The target was the endoribonuclease YbeY from Alphaproteobacteria.

Target sequence: MAAKAVAAAAAACLPRLAGGSELSVVFTDDAHMRRLNRTYRRKDKPTNVLSFPAAPPSGGRYGPLLGDMFLASETIAAEAAAEGLTPTDHLTHLIVHGFLHLAGYDHVDDEEAEVMEGLETAILNTMGIADPYAASRRATGL

Starting minibinder sequence: QRRRDRGIRVYLFDVNDPEGSMAMFIPLAGAEEEETEEDRRERERRFAAMLRRLRRRFPALFPAQ

Predicted structure:
Amino acid sequence: MAAKAVAAAAAACLPRLAGGSELSVVFTDDAHMRRLNRTYRRKDKPTNVLSFPAAPPSGGRYGPLLGDMFLASETIAAEAAAEGLTPTDHLTHLIVHGFLHLAGYDHVDDEEAEVMEGLETAILNTMGIADPYAASRRATGL
Amino acid sequence: QRRRDRGIRVYLFDVNDPEGSMAMFIPLAGAEEEETEEDRRERERRFAAMLRRLRRRFPALFPAQ
Repeated sequence: MAAKAVAAAAAACLPRLAGGSELSVVFTDDAHMRRLNRTYRRKDKPTNVLSFPAAPPSGGRYGPLLGDMFLASETIAAEAAAEGLTPTDHLTHLIVHGFLHLAGYDHVDDEEAEVMEGLETAILNTMGIADPYAASRRATGL
Repeated sequence: QRRRDRGIRVYLFDVNDPEGSMAMFIPLAGAEEEETEEDRRERERRFAAMLRRLRRRFPALFPAQ
């Protein structure tokens, strides 16, 4: 599952990536995530996934070392249960989200968020995963 | 030059299940390769190097003690 998520996101970002790019995806617990958050980040970041890009782009491309992402397995499972999401689909979405951060996308403002969310939806669609934002749009279509 | 440059290397590491951790090469469009024994050894060497890099970058996660 994680490999499929990375493959789909990388294919969508291919023009931005250096040849032979690499990354790490680290599954960890809430205790380690709290340590990472406290040591390396401010509290304003989500705790389910943390992405640490390696370096700014060179020559308009990211890589070859993209960086590292950390996933809080316990929190991700709890979120899926609380929101009625398929655990695999939720994990896939978060890996795609974390990958886009390593490839230079961000959601600091609404315009950037719309671009990033749209790309996430398109990537998930190639994997047969439903648009995580569709409930708002389709509820008005009746 | 080599077709391996048209793929993504992913290192999956679970801090609570290290034996379930793995390194893999994901070929992208136009990169169809079968992994040889030498490719496998290189992947294993790269995985070890990745672990050393993670320990250097995130010492709070990987204490020496």

All structures and outcomes were computed rather than measured, with each effect inferred by comparing predicted interfaces.

## Design 1: positions 24 and 57

Mutating binder methionine 24 to alanine and arginine 57 to lysine probably made no difference to predicted binding. Ala24 lost methionine's contact with target Ala3. Lys57 kept the salt bridge to target Asp68 but gave up hydrogen bonds to the target backbone at Phe52 and Pro53. The lost contacts seemed dispensable, and the starting sequence remained the baseline.

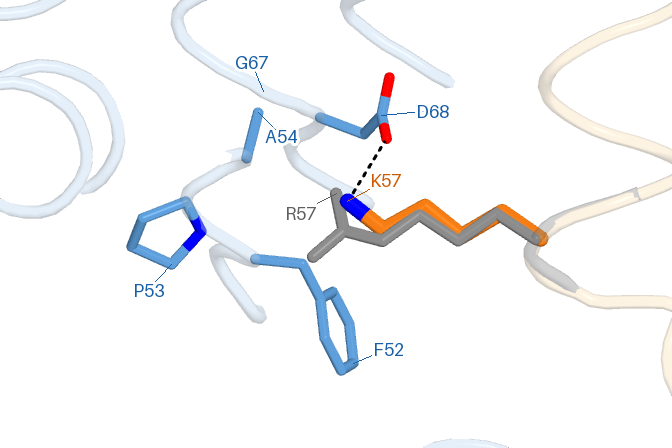
Arginine 57 to lysine near target Phe52, Pro53 and Asp68, with the old side chain gray, the new one orange and target residues blue. In every panel, a dashed line is a polar contact in that particular model; some don't hold up in repeat predictions, and the text doesn't count them.

## Design 2: positions 9 and 11

The design changing arginine 9 to glutamine and tyrosine 11 to histidine was predicted to bind about as well as the baseline. Both positions kept their backbone hydrogen bonds to the target, which need no particular side chain. The binder shifted, however, and its Arg46 lost a salt bridge to target Glu22. Neither mutation was kept.

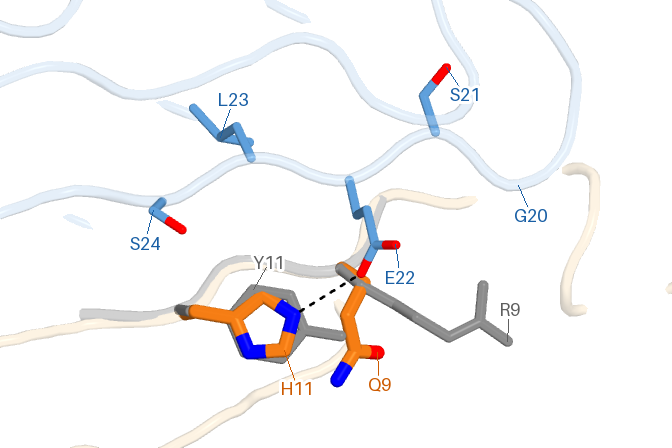
Arginine 9 to glutamine and tyrosine 11 to histidine, beside target Gly20 through Ser24.

## Design 3: position 13

After mutation of phenylalanine 13 to tyrosine, modelled binding was about as strong as before. The ring still lay against target Val26 and also reached Ser24 as the binder shifted. The added hydroxyl seemed tolerated without benefit, so the baseline stood.

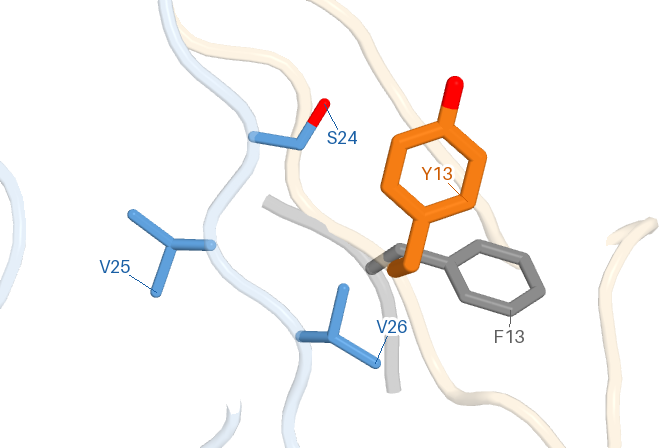
Phenylalanine 13 to tyrosine, beside target Ser24, Val25 and Val26.

## Design 4: positions 13 and 58

Changing phenylalanine 13 to glutamate and phenylalanine 58 to arginine left predicted binding about the same. Glu13 preserved the strand pairing. Arg58 left the target's hydrophobic patch of Leu36, Tyr40, Phe52 and Phe70 and hydrogen bonded to target Thr28 and Ser73. New contacts in a shifted pose may have offset the loss. The baseline stayed.

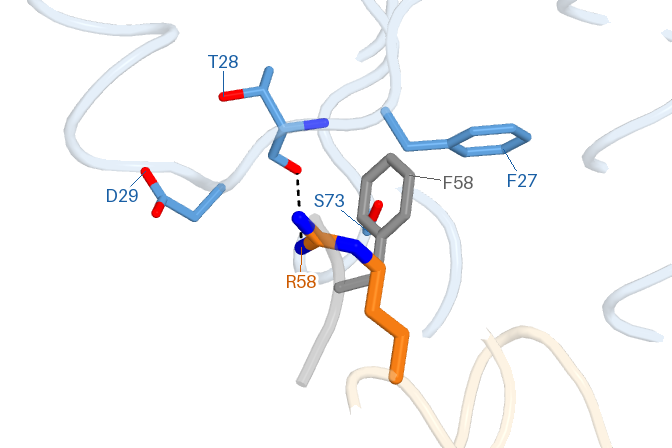
Phenylalanine 58 to arginine near target Thr28 and Ser73, with the old binder laid onto the new pose.

## Design 5: position 12

The leucine 12 to aspartate variant was computed to be about as good a binder as the baseline, and was not kept. Leucine had rested against target Ala2 and Val25, which aspartate only grazed, suggesting that this packing contributed little.

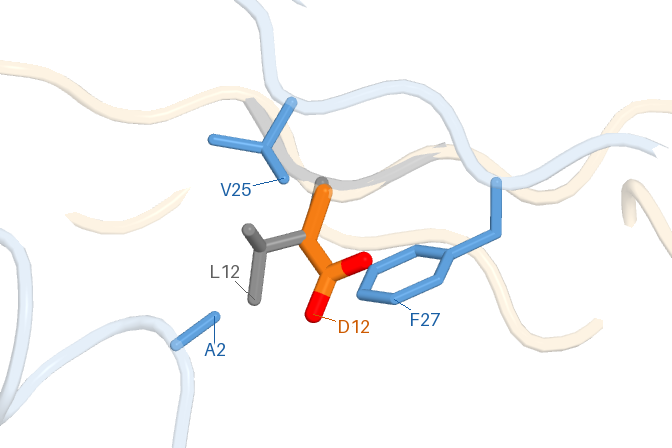
Leucine 12 to aspartate, near target Ala2, Val25 and Phe27.

## Design 6: position 11

With tyrosine 11 changed to histidine alone, the binder was expected to bind about as strongly as before. The smaller ring retained a hydrogen bond to target Glu22 and contact with Ser24, while the pose shifted and traded contacts elsewhere. Histidine seemed an adequate substitute, but the baseline was unchanged.

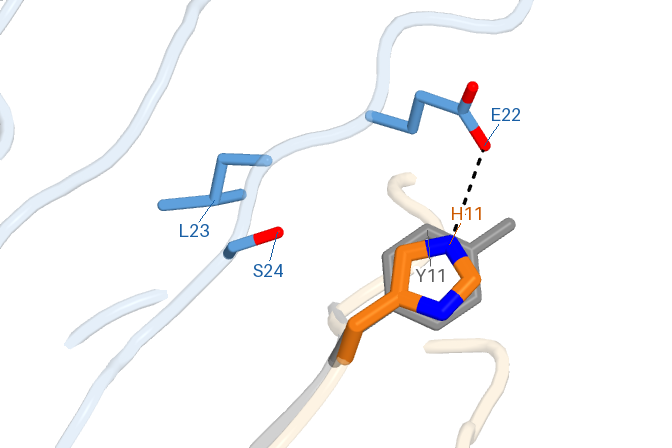
Tyrosine 11 to histidine, beside target Glu22, Leu23 and Ser24.

## Design 7: positions 57 and 61

Mutating arginine 57 to glutamine and leucine 61 to valine probably improved binding, according to the prediction. Position 57 gave up target Phe52, Pro53 and Asp68, and its backbone hydrogen bonded to target Tyr40. Val61 kept leucine's contacts with target His32, Leu36 and Phe70, while binder Phe62 newly reached target Val26 and Phe70. The shorter side chains may have let the loop settle, though neither could be credited alone. This design became the baseline.

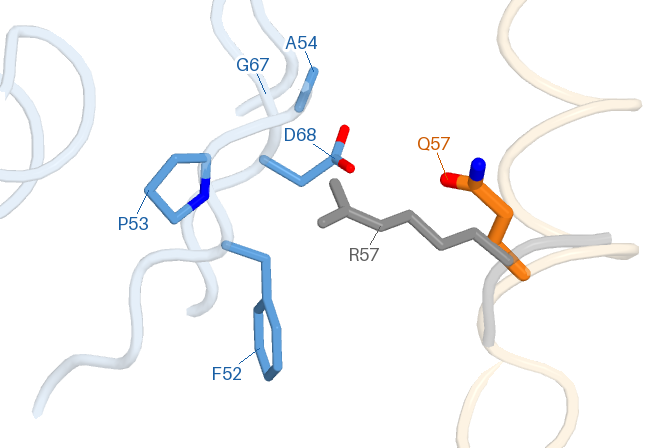
Arginine 57 to glutamine, with target Phe52, Pro53 and Asp68.

## Design 8: positions 11 and 60

The variant changing tyrosine 11 to histidine and alanine 60 to glutamate was a better predicted binder than the baseline. His11 kept the hydrogen bond to target Glu22, and the backbone at position 60 switched partners from target Arg35 to His32. Histidine alone had been neutral on the earlier baseline, so the gain might have come from Glu60 or from the combination. Both mutations were carried forward.

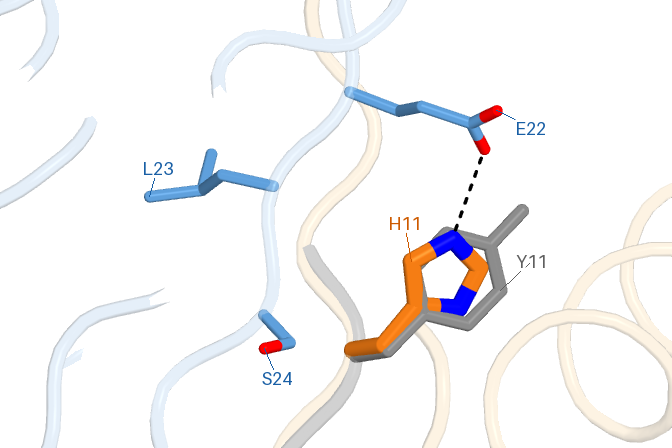
Tyrosine 11 to histidine, near target Glu22, Leu23 and Ser24.

## Design 9: positions 15 and 61

Following mutation of valine 15 to tyrosine and valine 61 to glutamine, the binder was predicted to bind more weakly. Tyr15 added contact with target His32, and Gln61 hydrogen bonded to target Thr28 and His32. Those gains may not have repaid the cost of placing a polar amide against target Leu36 and Phe70. Both mutations were dropped.

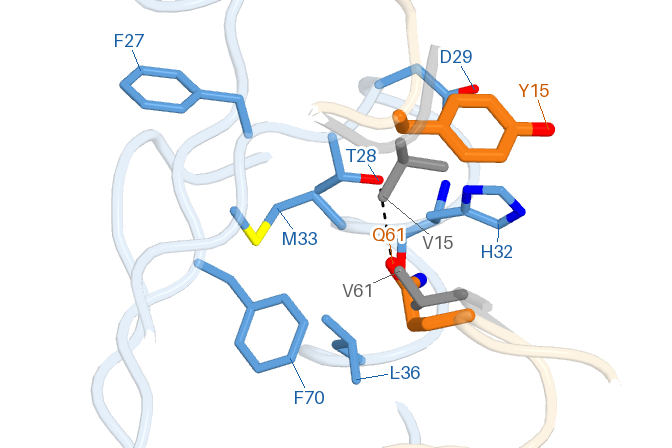
Valine 15 to tyrosine and valine 61 to glutamine, near target Thr28, His32, Leu36 and Phe70.

## Design 10: position 29

Changing alanine 29 to leucine made no clear difference to computed binding. Leucine reached target Leu14, where alanine had made no lasting contact. This extra hydrophobic contact from a loop apparently added little, and the baseline stood.

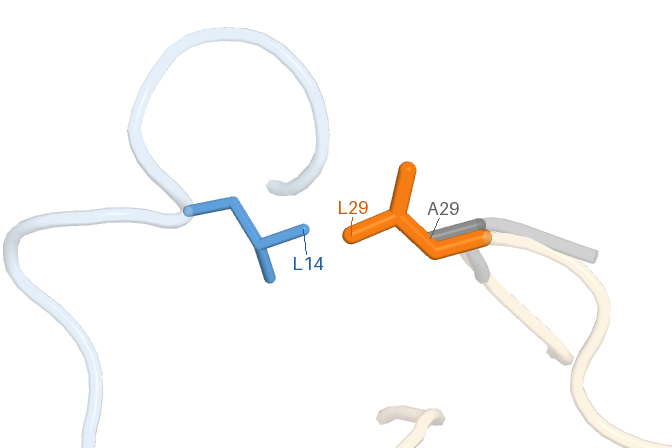
Alanine 29 to leucine, beside target Leu14.

## Design 11: positions 8 and 28

The design changing isoleucine 8 to tryptophan and leucine 28 to isoleucine was a worse predicted binder than the baseline, and was discarded. Trp8 reached target Leu17 and Leu66 but lost Val6 and Leu23, while Ile28 lost target Ala10. The bulky indole may have fitted isoleucine's hydrophobic site poorly, although either mutation could have been responsible.

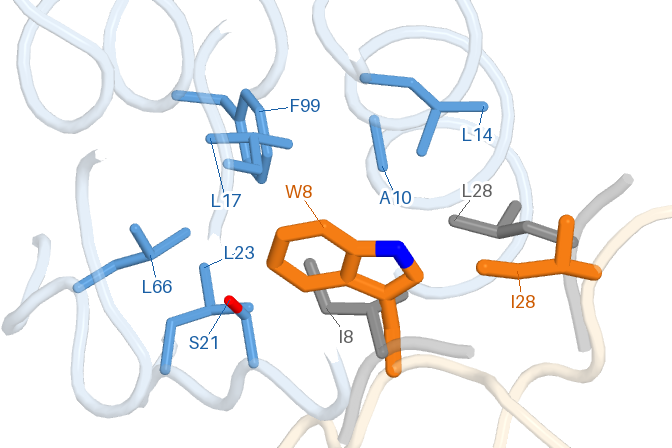
Isoleucine 8 to tryptophan and leucine 28 to isoleucine, near target Ala10, Leu14, Leu17 and Leu23.

## Design 12: position 9

After mutation of arginine 9 to glutamine, the binder was predicted to bind far more strongly. Gln9 kept the backbone bonds to target Ser21 and Leu23 but no longer leaned on Glu22. Binder Arg46 gained a hydrogen bond to the backbone of target Gly20, and binder Met50 reached target Leu23. Removing the long, charged side chain may have let the binder's helix settle closer. The benefit apparently depended on context, since design 2 had included this mutation without gain. This design became the baseline.

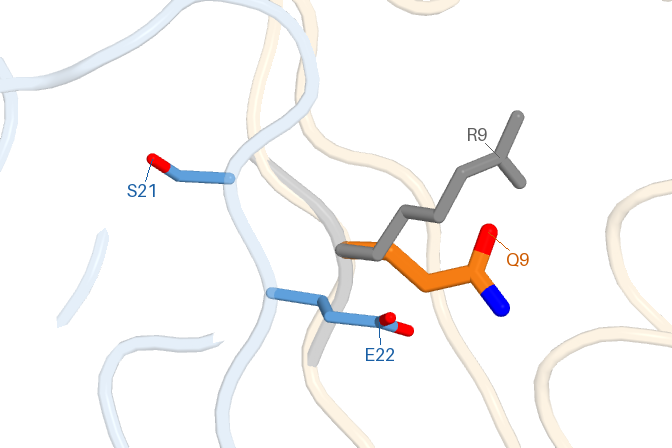
Arginine 9 to glutamine, beside target Ser21 and Glu22.

## Design 13: positions 11 and 14

Mutating histidine 11 to tyrosine and aspartate 14 to isoleucine greatly impaired predicted binding. Tyr11 lay against target Glu22 instead of Ser24, and binder Ile8, Phe13 and Val15 lost some packing. Position 14 only skimmed target Phe27 either way. The strand may have seated less well, but the cause was not isolated. Neither mutation was kept.

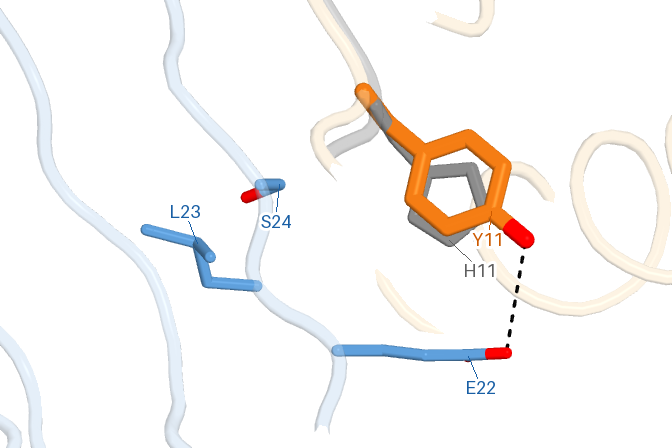
Histidine 11 to tyrosine, beside target Glu22, Leu23 and Ser24.

## Design 14: positions 9 and 11

The variant changing glutamine 9 to arginine and histidine 11 to asparagine was modelled as a far worse binder than the baseline, and was dropped. Asn11 added hydrogen bonds to target Glu22 and Leu23. However, Arg9 again leaned on target Glu22, and binder Arg46 and Met50 lost the contacts gained in design 12. That reversal pointed to Arg9 without clearing Asn11.

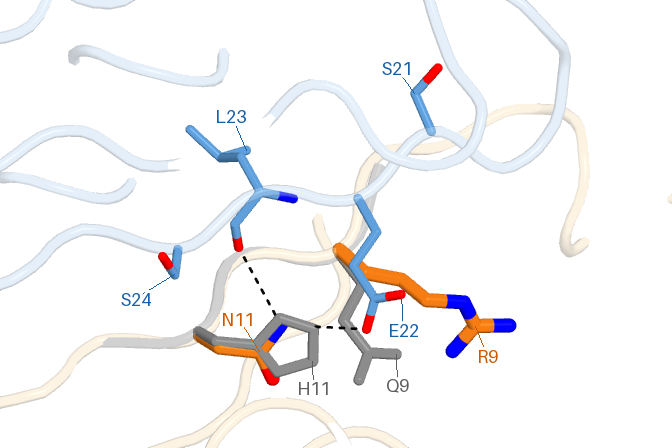
Glutamine 9 to arginine and histidine 11 to asparagine, beside target Ser21 through Ser24.

## Design 15: position 11

With histidine 11 changed to glutamate, expected binding was about as strong as before. The backbone bonds to target Leu23 and Val25 survived, although the new carboxylate sat near the similarly charged target Glu22. Strand pairing seemed to matter more than this potential repulsion. The baseline kept His11.

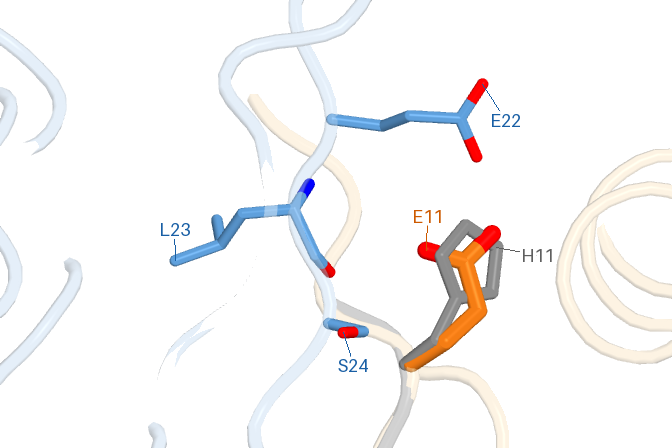
Histidine 11 to glutamate, beside target Glu22, Leu23 and Ser24.

## Design 16: positions 8 and 11

Changing isoleucine 8 to tyrosine and histidine 11 to valine sharply weakened predicted binding, and neither mutation was retained. Val11 preserved histidine's contacts, whereas Tyr8 exchanged target Val6, Leu23 and Phe99 for Leu14 and Leu17. As with tryptophan, an aromatic ring seemed ill suited to position 8, though neither ring was tested alone.

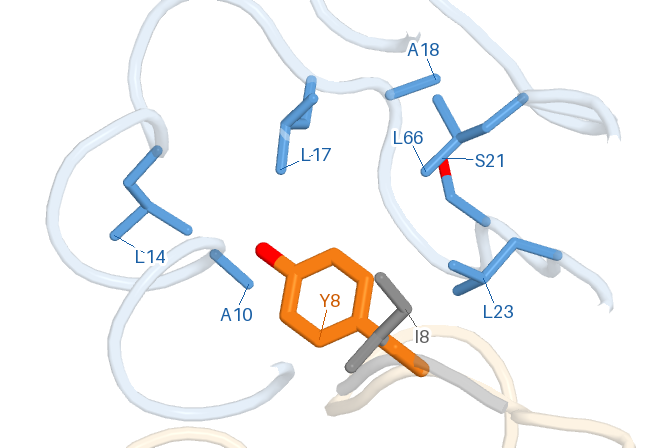
Isoleucine 8 to tyrosine, near target Ala10, Leu14, Leu17 and Leu23.

## Design 17: positions 4 and 46

The design changing arginine 4 to threonine and arginine 46 to threonine was a far worse predicted binder than the baseline. Position 4 hardly met the target in either form. Thr46 lost arginine's salt bridge to target Glu22 and its hydrogen bond to Gly20, making lost reach and charge there the likelier cause. The baseline stayed.

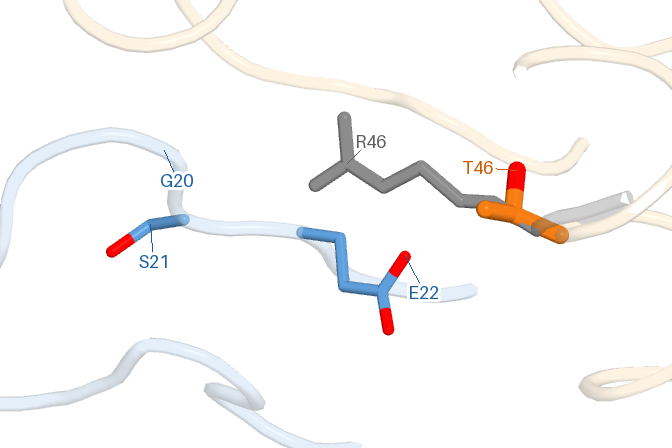
Arginine 46 to threonine, near target Gly20, Ser21 and Glu22.

## Design 18: positions 13 and 15

Following mutation of phenylalanine 13 to isoleucine and valine 15 to proline, modelled binding was weaker. Ile13 kept contact with target Val26 but lost Ser24. Proline, which has no backbone amide hydrogen, lost the hydrogen bond to target Phe27. Either loss could have loosened this end of the strand, and both mutations were dropped.

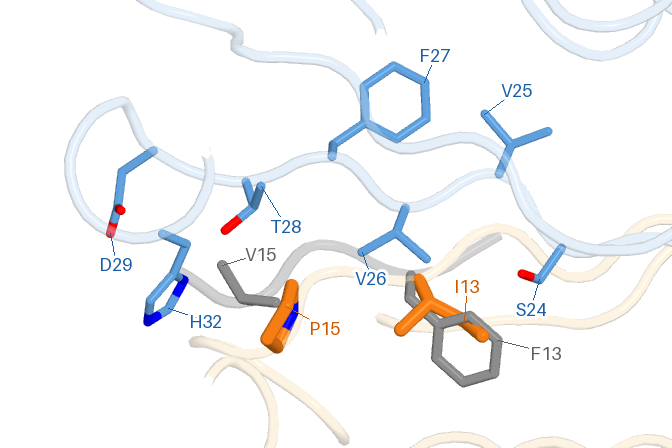
Phenylalanine 13 to isoleucine and valine 15 to proline, near target Ser24, Val26, Phe27 and Thr28.

## Design 19: positions 5 and 26

Mutating aspartate 5 to leucine and isoleucine 26 to aspartate severely impaired computed binding. Position 5 remained on the fringe of the interface. Ile26 had covered target Ala3, Val6 and Ala7, but Asp26 made no lasting contact, plausibly because that nonpolar surface offered its charge no partner. Binder Ile8 also lost target Leu23 and Phe99. Neither mutation was kept.

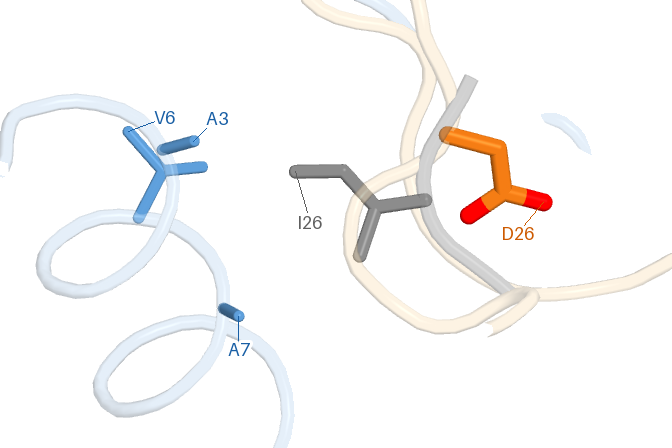
Isoleucine 26 to aspartate, near target Ala3, Val6 and Ala7.

## What the predictions favored

Design 12 was the best overall, with far stronger predicted binding than the start. It carried arginine 9 to glutamine, tyrosine 11 to histidine, arginine 57 to glutamine, alanine 60 to glutamate and leucine 61 to valine.

Final sequence: QRRRDRGIQVHLFDVNDPEGSMAMFIPLAGAEEEETEEDRRERERRFAAMLRRLRRQFPEVFPAQ

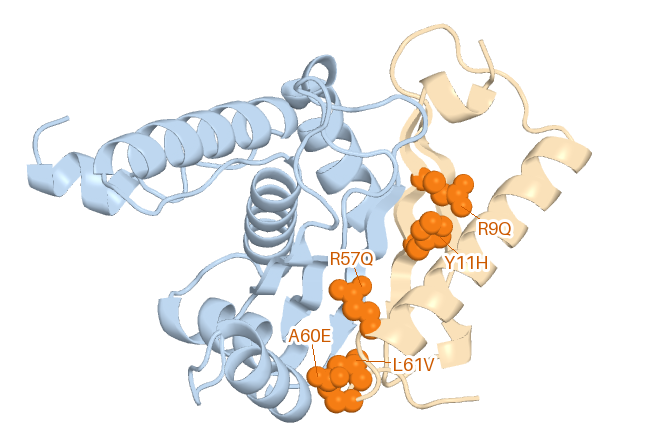
The final complex, with the target pale blue, the binder pale orange and side chains that differ from the start as orange spheres.

The predictions favored a binder strand whose backbone at positions 9, 11, 13 and 15 paired with target Ser21, Leu23, Val25 and Phe27. Beside it, aliphatic binder Ile8 and Ile26 covered the target's nonpolar helix face. Near target Glu22, the preferred binder had a neutral glutamine at 9 and a long, positive arginine at 46, with histidine or glutamate at 11. The target's Leu36 and Phe70 patch was covered by binder Phe58 and Val61, favored in company with Gln57 and Glu60, although Phe58 had been replaceable in the starting design.

The predictions argued against arginine at binder position 9 in the final context. Less certainly, because these mutations came in pairs, they disfavored aromatic rings at 8, proline at 15, a negative charge at 26, a short neutral residue at 46, a polar amide at 61, and Tyr11 combined with Ile14.